Engineer: The target is an archaeal tRNA-splicing endonuclease, or possibly one domain of it.

Target sequence: MQATLFDNRVIVWDAKHGSSLYREGFYGKPIGIRKPKDFNFEKPLELSLLETLYLVEKGRISVQTETGKELTREELLSIASQRYEGFNNLYLVYKDLRDKGYVVRPGMKFGANFAVYKYGPGIDHAPFLVHVMPLQAKIDPIEVVRAGRLSHSVKKKFIVAVINQSTGAIDYLMFSWVKF

Starting minibinder: SKLFSVESPTGTKLELYMDDDGEYWVVVSYKGHSIVQKLEPEEGNLITFKQLVDALNEAYEKIKKILQ

Co-folded model of the target and the binder:
């Protein structure tokens, strides 16, 4: 199936192809629908660059520019990396989780990089929130506790995917804390 | 007092404590065995994820050898 890259948006125009991707793994978001009620929507599907690169690597889609130029995986990675700082680290974690069979969606509304489901949104009770950090990133342990106390969320657990940028190794650390 | 805990997929758990003098201590446990060590912050009060990963891995490997 084919997707079109224009500006920094990737669209699967064929509604049957788009709904098939969404059914398969909750890839993308149907244009004009905030919360799809089922998998039978008749709208184009917008993919993130993370989803696009993954689906190209798996041979599930091909991507063309508006002028019909087919983009390679390498060209897509280059485009994404120029537009988004730290894209490659995000992609390494995205790919690792997808390869393990998880559904991986944007986590921005939760203040995280990813919202990760075993089966999918609307199926799982709640996602796991994943933050992506390099090994050398610093935290203040006291501020972690303070932030947890001031959070309006009742969640006291989150996952940090720690990237060794020199080896590509990923360590998944589940943080938890208690209020004073 | 305990600040937070961290668990790795191996089942190795790290608990970070701060004592009355403001010093950090970690208790890292795996399969009923524990190692306690002082954790020196890298900058002021700040620690790195590398320090947490290294503490988890070091304790896991040491305890694994004991259990052989």
């Amino acid at each position: 199936m084919q997707a079109t890259l224009f500006d920094n948006r990737v669209i699967v125009w064929d509604a049957k192809h788009g709904s098939s991707l969404y059914r398969e793994g909750f890839y993308g978001k149907p244009i004009g629908i905030r919360k799809p009620k089922d998998f039978n929507f008749e709208k184009p599907l917008e993919l993130s660059l993370l989803e696009t690169l993954y689906l190209v690597e798996k041979g599930r889609i091909s991507v063309q520019t508006e002028t019909g130029k087919e983009l390679t995986r390498e060209e897509l990675l280059s485009i994404a990396s120029q537009r988004y700082e730290g894209f490659n680290n995000l992609y390494l974690v995205y790919k690792d989780l997808r390869d393990k069979g998880y559904v991986v969606r944007p986590g921005m509304k939760f203040g995280a990089n990813f919202a990760v489901y075993k089966y999918g949104p609307g199926i799982d009770h709640a996602p796991f929130l994943v933050h992506v950090m390099p090994l050398q990133a610093k935290i203040d342990p006291i501020e972690v506790v303070r932030a947890g106390r001031l959070s309006h969320s009742v969640k006291k657990k989150f996952i940090v995917a720690v990237i060794n940028q020199s080896t590509g190794a990923i360590d998944y650390l589940m943080f938890s804390w208690v209020k004073f | 007092s305990k600040l937070f805990s961290v668990e790795s997929p191996t089942g190795t758990k790290l608990e970070l404590y701060m004592d009355d003098d403001g010093e950090y201590w970690v208790v890292v446990s795996y399969k009923g065995h524990s190692i306690v060590q002082k954790l020196e912050p890298e900058e002021g009060n700040l620690i790195t994820f590398k320090q947490l990963v290294d503490a988890l891995n070091e304790a896991y490997e040491k305890i694994k050898k004991i259990l052989q």

Analyst: Every structure and binding effect here is predicted by computation, not measured.

Engineer: Ser1→Gly + Ser5→Ala changes the binder's first strand. Ser1 has no stable target contact, while Ser5 forms a backbone hydrogen bond with target Ser176. Better, worse or a tie against the start?

Analyst: Better, by prediction, so both changes carry forward. Ala5 keeps the bond, which needs no side-chain hydroxyl, and Gly1 stays free. Binder Val53 now reaches target Leu173, but the contacts offer no clear explanation.

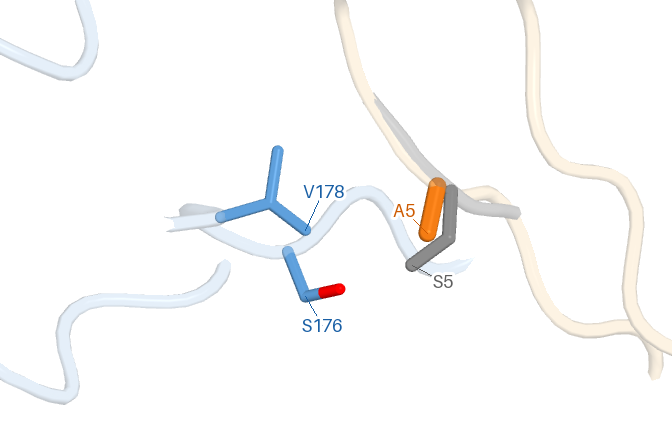
Ser5→Ala near target Ser176 and Val178, with the old side chain gray, the new one orange and target residues blue. Dashes in these pictures mark polar contacts in a single prediction; some don't hold up in repeat predictions, and the text doesn't count them.

Engineer: Phe49→Tyr + Leu52→Val alters the binder's first helix. Phe49 nestles among target Met133, Ala137, Ile139, Val160, Val162 and Phe175; Leu52 grazes Ile139, Leu173 and Phe175. How does this compare with the best design so far?

Analyst: It falls far short in predicted affinity. Tyr49 keeps the same neighbours, Val52 touches only Ile139, and binder Leu3 loses target Ile142 and Val145. Burying a hydroxyl in an oily pocket may be costly, though the shorter valine could also be responsible.

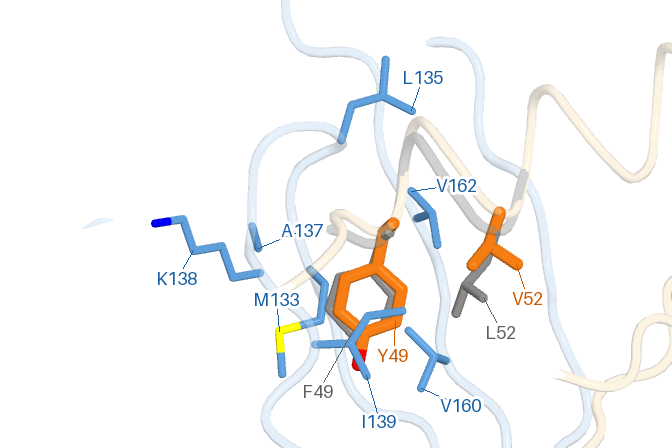
Phe49→Tyr + Leu52→Val with target Met133, Ile139, Val160 and Val162.

Engineer: Binder loop residue Glu43 forms a salt bridge with target Lys138. Would you expect Glu43→Gln to help?

Analyst: No, predicted binding seems unaffected, and Glu43 stays. Glutamine hydrogen-bonds to the same lysine, suggesting a neutral polar partner is enough.

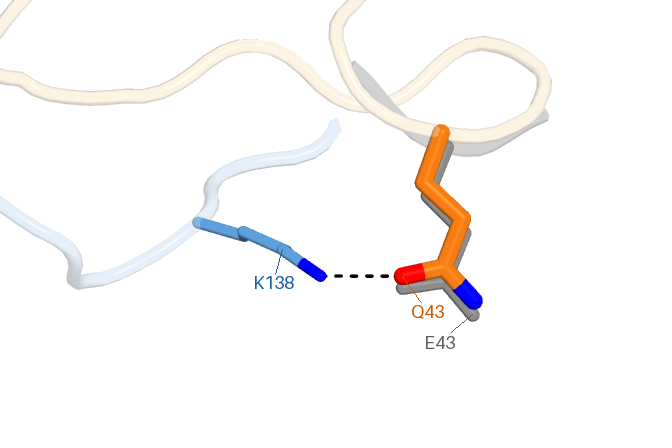
Glu43→Gln beside target Lys138.

Engineer: Rank Asn45→Arg + Phe49→Met against the best design so far. Loop residue Asn45 skims target Ile139 and Pro141, and Phe49 fills the hydrophobic pocket.

Analyst: The mutant is predicted to bind more strongly and is kept. Arg45 lies against target Asp140 and Ile142, forming a salt bridge with the aspartate. Met49 retains the pocket contacts and adds target Leu135, including a backbone hydrogen bond. Charge pairing and a flexible pocket filler are both plausible contributors.

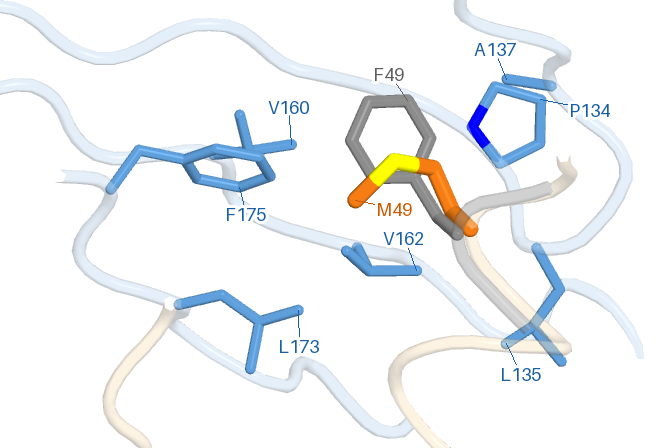
Phe49→Met among target Leu135, Ala137, Val160, Val162 and Phe175.

Engineer: Phe4, on the binder's first strand, rests against target Pro141, Val144 and Phe175. Is Phe4→Tyr better, worse or a tie?

Analyst: Far worse in the prediction. Tyrosine keeps those contacts and even adds target Val145. Its hydroxyl is the only chemical difference, so this nonpolar patch probably cannot accommodate it or replace the water it gives up.

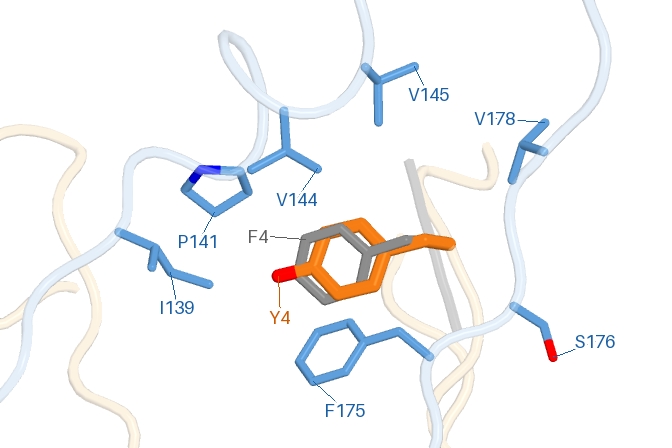
Phe4→Tyr with target Pro141, Val144, Val145 and Phe175.

Engineer: How does Lys2→Tyr + Leu46→Asp + Ile47→Trp compare? First-strand Lys2 brushes target Phe180. In the binder's loop, Leu46 touches target Lys138 and Asp140, while Ile47 contacts Pro141 and bonds to Ile139 backbone to backbone.

Analyst: Its predicted affinity falls short of the best design so far. Tyr2 gains target Trp177, Lys179 and a hydrogen bond to the Ser176 backbone, and Trp47 keeps the isoleucine's contacts. But Asp46 sits close to target Asp140, and binder Arg45 loses its salt bridge there. Repulsion is a likely cause, though the bulky tryptophan may contribute.

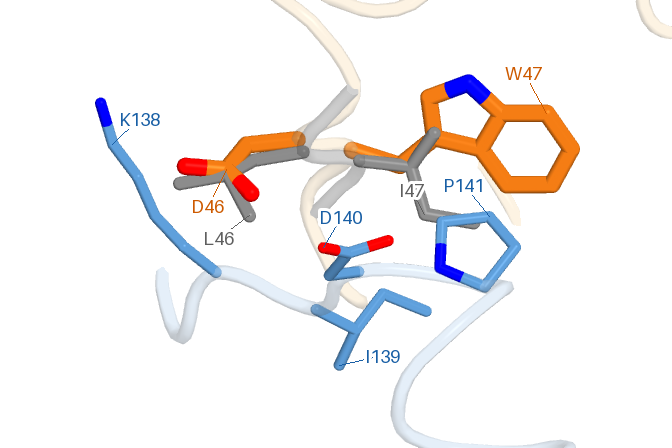
Leu46→Asp + Ile47→Trp along target Lys138, Ile139, Asp140 and Pro141.

Engineer: Would Arg45→Lys + Leu46→Lys help in that loop? Arg45 holds target Asp140 and Ile142, and Leu46 lies over Lys138 and Asp140.

Analyst: No, computed binding is about the same, so neither is adopted. Lys45 loses the salt bridge and only skims the target, while Lys46 adds target Ile139. A loss and a gain may be cancelling.

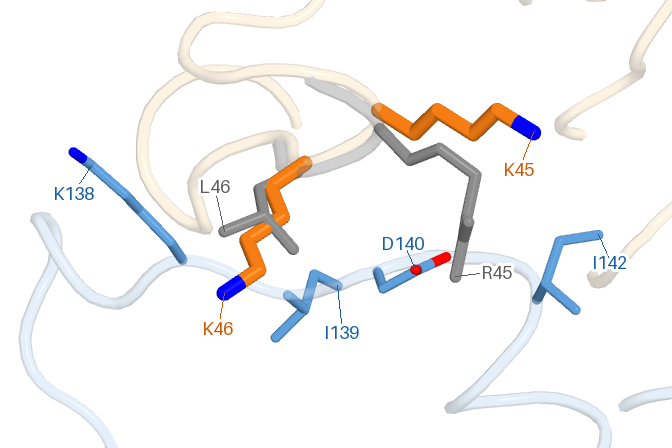
Arg45→Lys + Leu46→Lys with target Lys138, Ile139, Asp140 and Ile142.

Engineer: Binder Lys2 makes only glancing contact with target Phe180. Which binds more strongly, Lys2→Phe or the best design so far?

Analyst: The mutant appears stronger in the prediction, and Phe2 carries forward. The ring lies against target Trp177, Val178 and Lys179, while binder Ala5, Glu7 and Lys13 pick up Phe180. A broad aromatic face probably helps settle the target's tail against the binder.

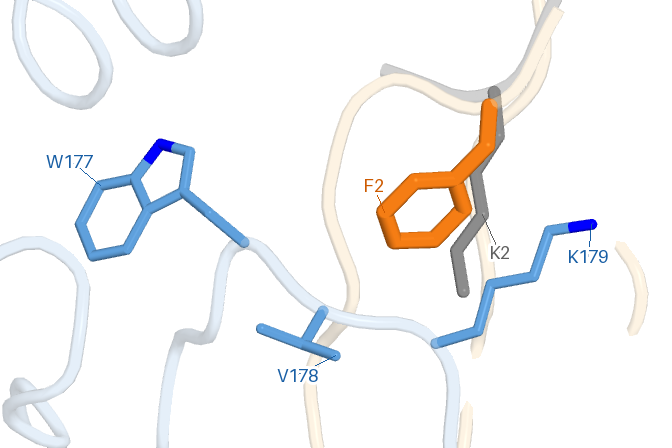
Lys2→Phe against target Trp177, Val178 and Lys179.

Engineer: Tyr24, on the binder's third strand, contacts target Pro141, and loop residue Thr48 lightly touches the stretch from Leu135 to Lys138. Is Tyr24→Asn + Thr48→Leu better, worse or a tie?

Analyst: Predicted to be far worse, with no reliable placement on the target and so no contacts to interpret. Asparagine may remove useful cover from the proline, or leucine may disturb the entry to the binder's helix.

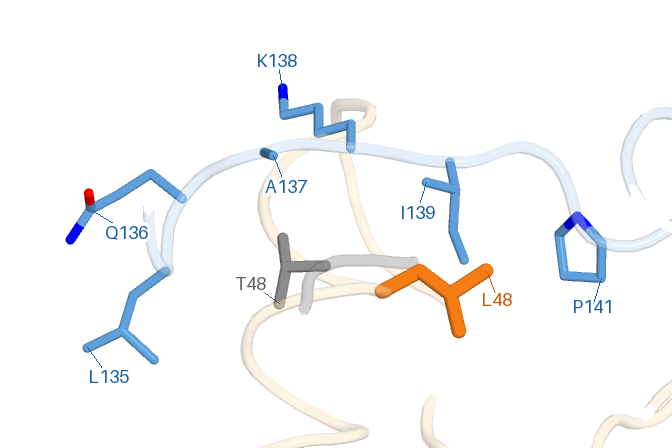
Thr48→Leu, overlaid on the earlier design's pose, near target Leu135, Gln136, Ala137 and Lys138.

Engineer: How does Pro9→Val + Met18→Arg + Leu46→Lys compare? Binder Pro9, just past the first strand, touches target Tyr172; second-strand Met18 touches Ile142; and Leu46 still covers Lys138 and Asp140.

Analyst: It outperforms the best design so far in predicted affinity, and all three are kept. Val9 and Arg18 touch their partners only lightly, while Lys46 adds target Ile139. Binder Arg45 gains a salt bridge to target Glu143, and Phe4 reaches Trp177. Extra positive charge may suit the acidic Asp140 and Glu143, but no single change can be credited.

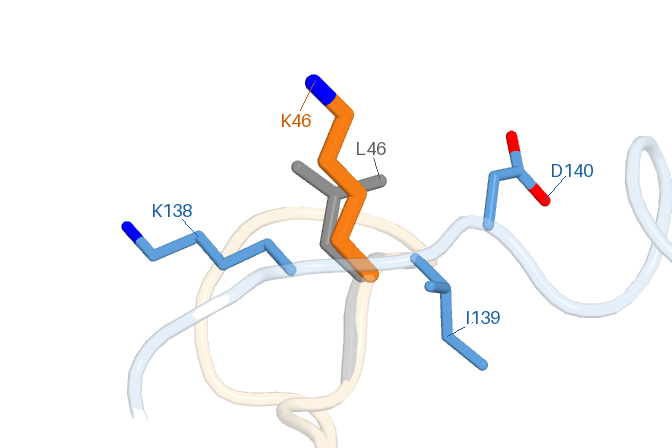
Leu46→Lys beside target Lys138, Ile139 and Asp140.

Engineer: Would you expect Phe4→Leu + Leu14→Tyr to help? Binder Phe4 now contacts target Pro141, Val144, Val145, Phe175 and Trp177, while second-strand Leu14 grazes Phe180.

Analyst: No, it should hinder binding severely, and no trustworthy complex is predicted. Leucine may underfill the space the ring occupies, which together with Phe4→Tyr would suggest an exacting site. Tyr14 could also be disruptive.

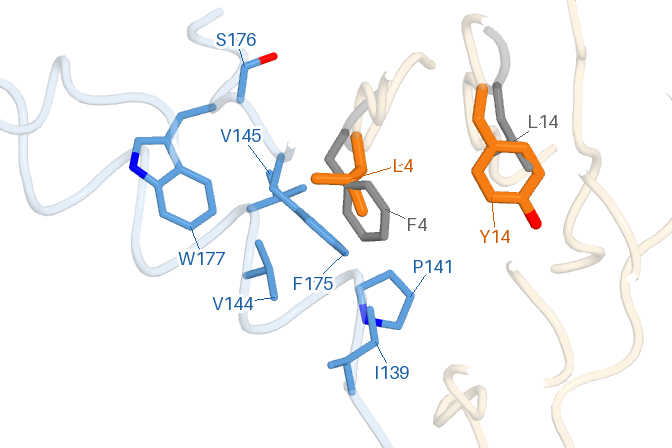
Phe4→Leu + Leu14→Tyr with target Pro141, Val144, Val145, Phe175 and Trp177.

Engineer: Rank Leu52→His + Leu56→Asn against the best design so far. In the binder's helix, Leu52 skims target Ile139, Leu173 and Phe175, and Leu56 rests on Leu173.

Analyst: The best design so far is predicted to bind much more strongly, and the mutant's position is uncertain. Both replacements bring polar groups to a greasy surface. The leucines may also support the binder's own core.

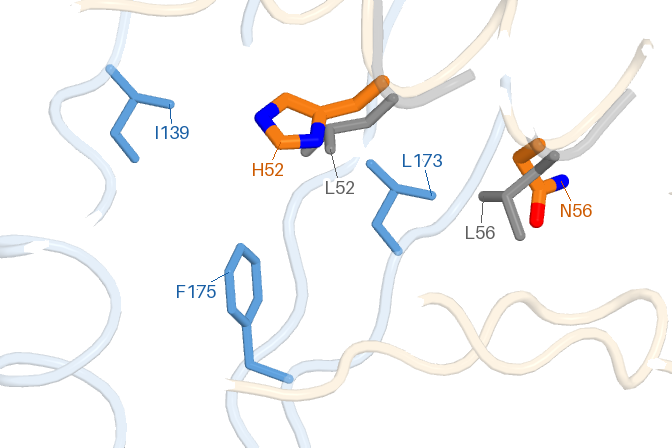
Leu52→His + Leu56→Asn near target Ile139, Leu173 and Phe175.

Engineer: Tyr17, on the binder's second strand, leans on target Lys179. Is Tyr17→Phe better, worse or a tie?

Analyst: A predicted tie, so Tyr17 stays. Phenylalanine keeps the contact, suggesting that the hydroxyl adds little here.

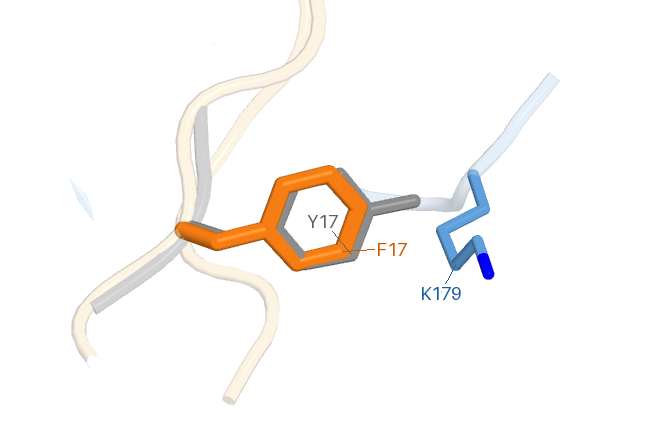
Tyr17→Phe beside target Lys179.

Engineer: How does Val6→Ser + Ile47→Val compare? Binder Val6, on the first strand, touches target Leu173 and Phe175, and loop residue Ile47 lies against Ile139 and Pro141.

Analyst: It falls well below the best design so far in computed affinity. Val47 keeps its contacts and backbone bond, but Ser6 loses target Leu173, and binder Phe4 loses target Val144. A small polar residue on this hydrophobic face is the likelier culprit, although both changes remove bulk.

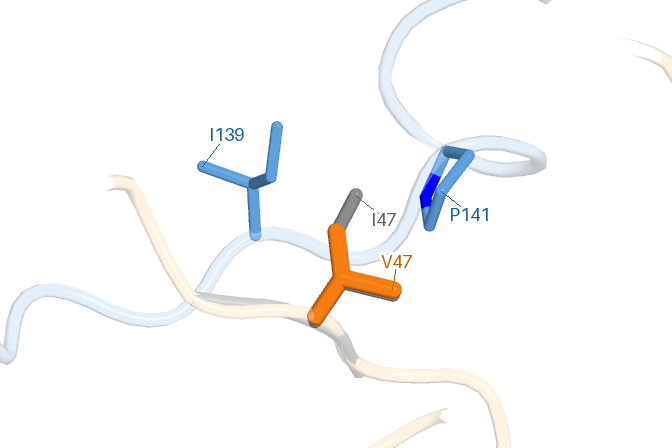
Ile47→Val with target Ile139 and Pro141.

Engineer: Would Phe2→Ile + Arg18→Tyr help? Binder Phe2 spans target Trp177, Val178 and Lys179, and Arg18 brushes Ile142.

Analyst: No, it is expected to weaken binding. Tyr18 sits more firmly on target Ile142, but Ile2 retains only Val178. Binder Lys13 and Tyr17 also lose the target's tail. Losing the ring may loosen that region, and losing arginine's charge could matter too.

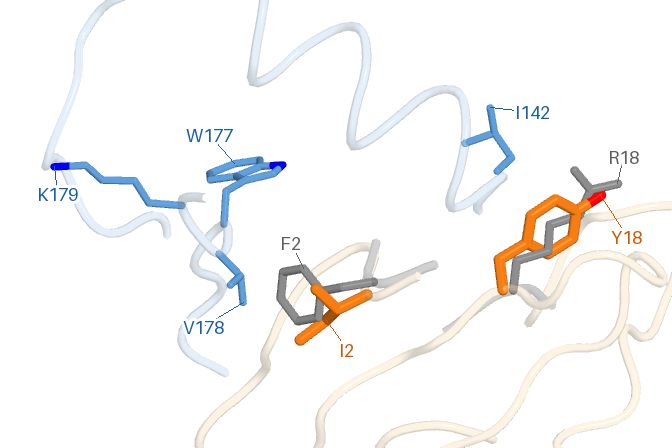
Phe2→Ile + Arg18→Tyr with target Ile142, Trp177, Val178 and Lys179.

Engineer: Rank Phe2→Leu + Ser8→Gly + Met49→Leu. Binder Phe2 covers the target's tail, first-strand Ser8 grazes target Tyr172 and Leu173, and Met49 occupies the hydrophobic pocket.

Analyst: The best design so far is far stronger by prediction. Leu2 keeps only target Val178, and Gly8 only skims Tyr172. Leu49 loses target Val160, Phe175 and Leu135, including the backbone bond to Leu135. Branched leucine seems to lack the reach of methionine or phenylalanine, though glycine may also loosen the strand.

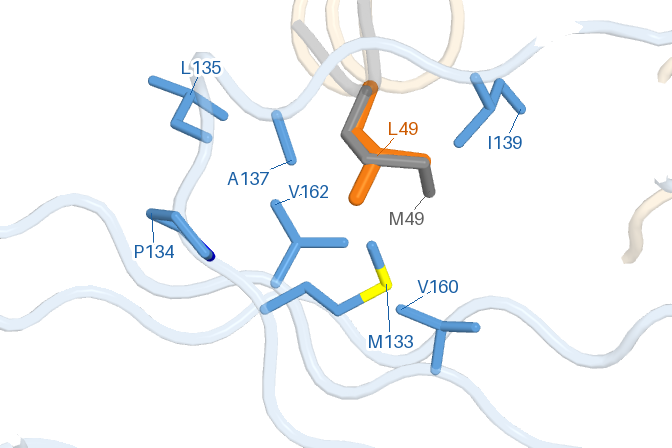
Met49→Leu among target Met133, Leu135, Ile139, Val160 and Val162.

Engineer: Is Leu3→Tyr + Glu7→Lys + Leu52→Lys better, worse or a tie? On the binder's first strand, Leu3 touches target Ile142 and Val145, while Glu7 contacts Phe180 and pairs its backbone with Met174. Helix residue Leu52 borders target Ile139, Leu173 and Phe175.

Analyst: Far worse as modelled, with no dependable binding arrangement. Lys52 would put a charge in nonpolar surroundings, and every mutant replacing Leu52 fares badly. Each carries other changes, however, so its role remains an inference.

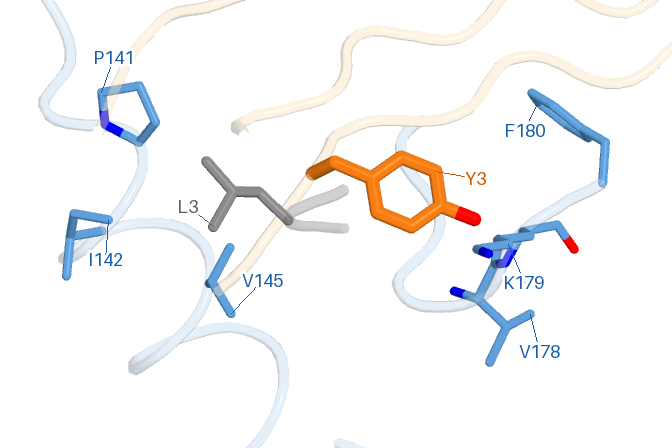
Leu3→Tyr, overlaid on the earlier design's pose, near target Pro141, Ile142 and Val145.

Engineer: Which design is best overall?

Analyst: The one combining Ser1→Gly + Lys2→Phe + Ser5→Ala + Pro9→Val + Met18→Arg + Asn45→Arg + Leu46→Lys + Phe49→Met. It is predicted to bind far better than the start, with a confidently modelled interface.

Final sequence: GFLFAVESVTGTKLELYRDDDGEYWVVVSYKGHSIVQKLEPEEGRKITMKQLVDALNEAYEKIKKILQ

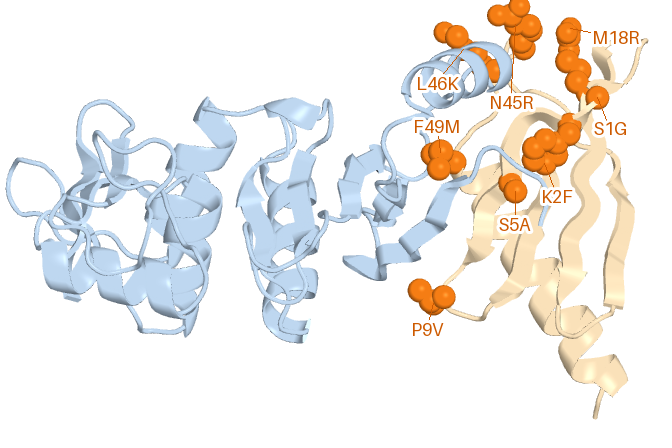
The whole final complex, with the target pale blue, the binder pale orange and side chains that differ from the start as orange spheres.

Engineer: What does this target want from a binder?

Analyst: The predictions favor a hydrophobic interface framed by backbone hydrogen bonds. Binder positions 5 and 7 pair with target Ser176 and Met174, while positions 47, 49 and 50 bond along target Leu135 to Ile139.

The clearest side-chain preferences are phenylalanine at binder position 4, against target Pro141, Val144 and Phe175, and phenylalanine at position 2, against Trp177 to Lys179. Evidence from combined changes favors methionine at 49, reaching target Val160 and Phe175, with nonpolar Val6, Leu52 and Leu56 nearby. It also favors positive residues at binder positions 45 and 46, near target Asp140 and Glu143. Binder positions 17 and 43 tolerate conservative swaps.

The predictions argue against a hydroxyl on the ring at position 4 and, less directly, at 49. They also discourage polar or smaller residues in the hydrophobic centre, aliphatic replacements at position 2, and negative charge beside target Asp140.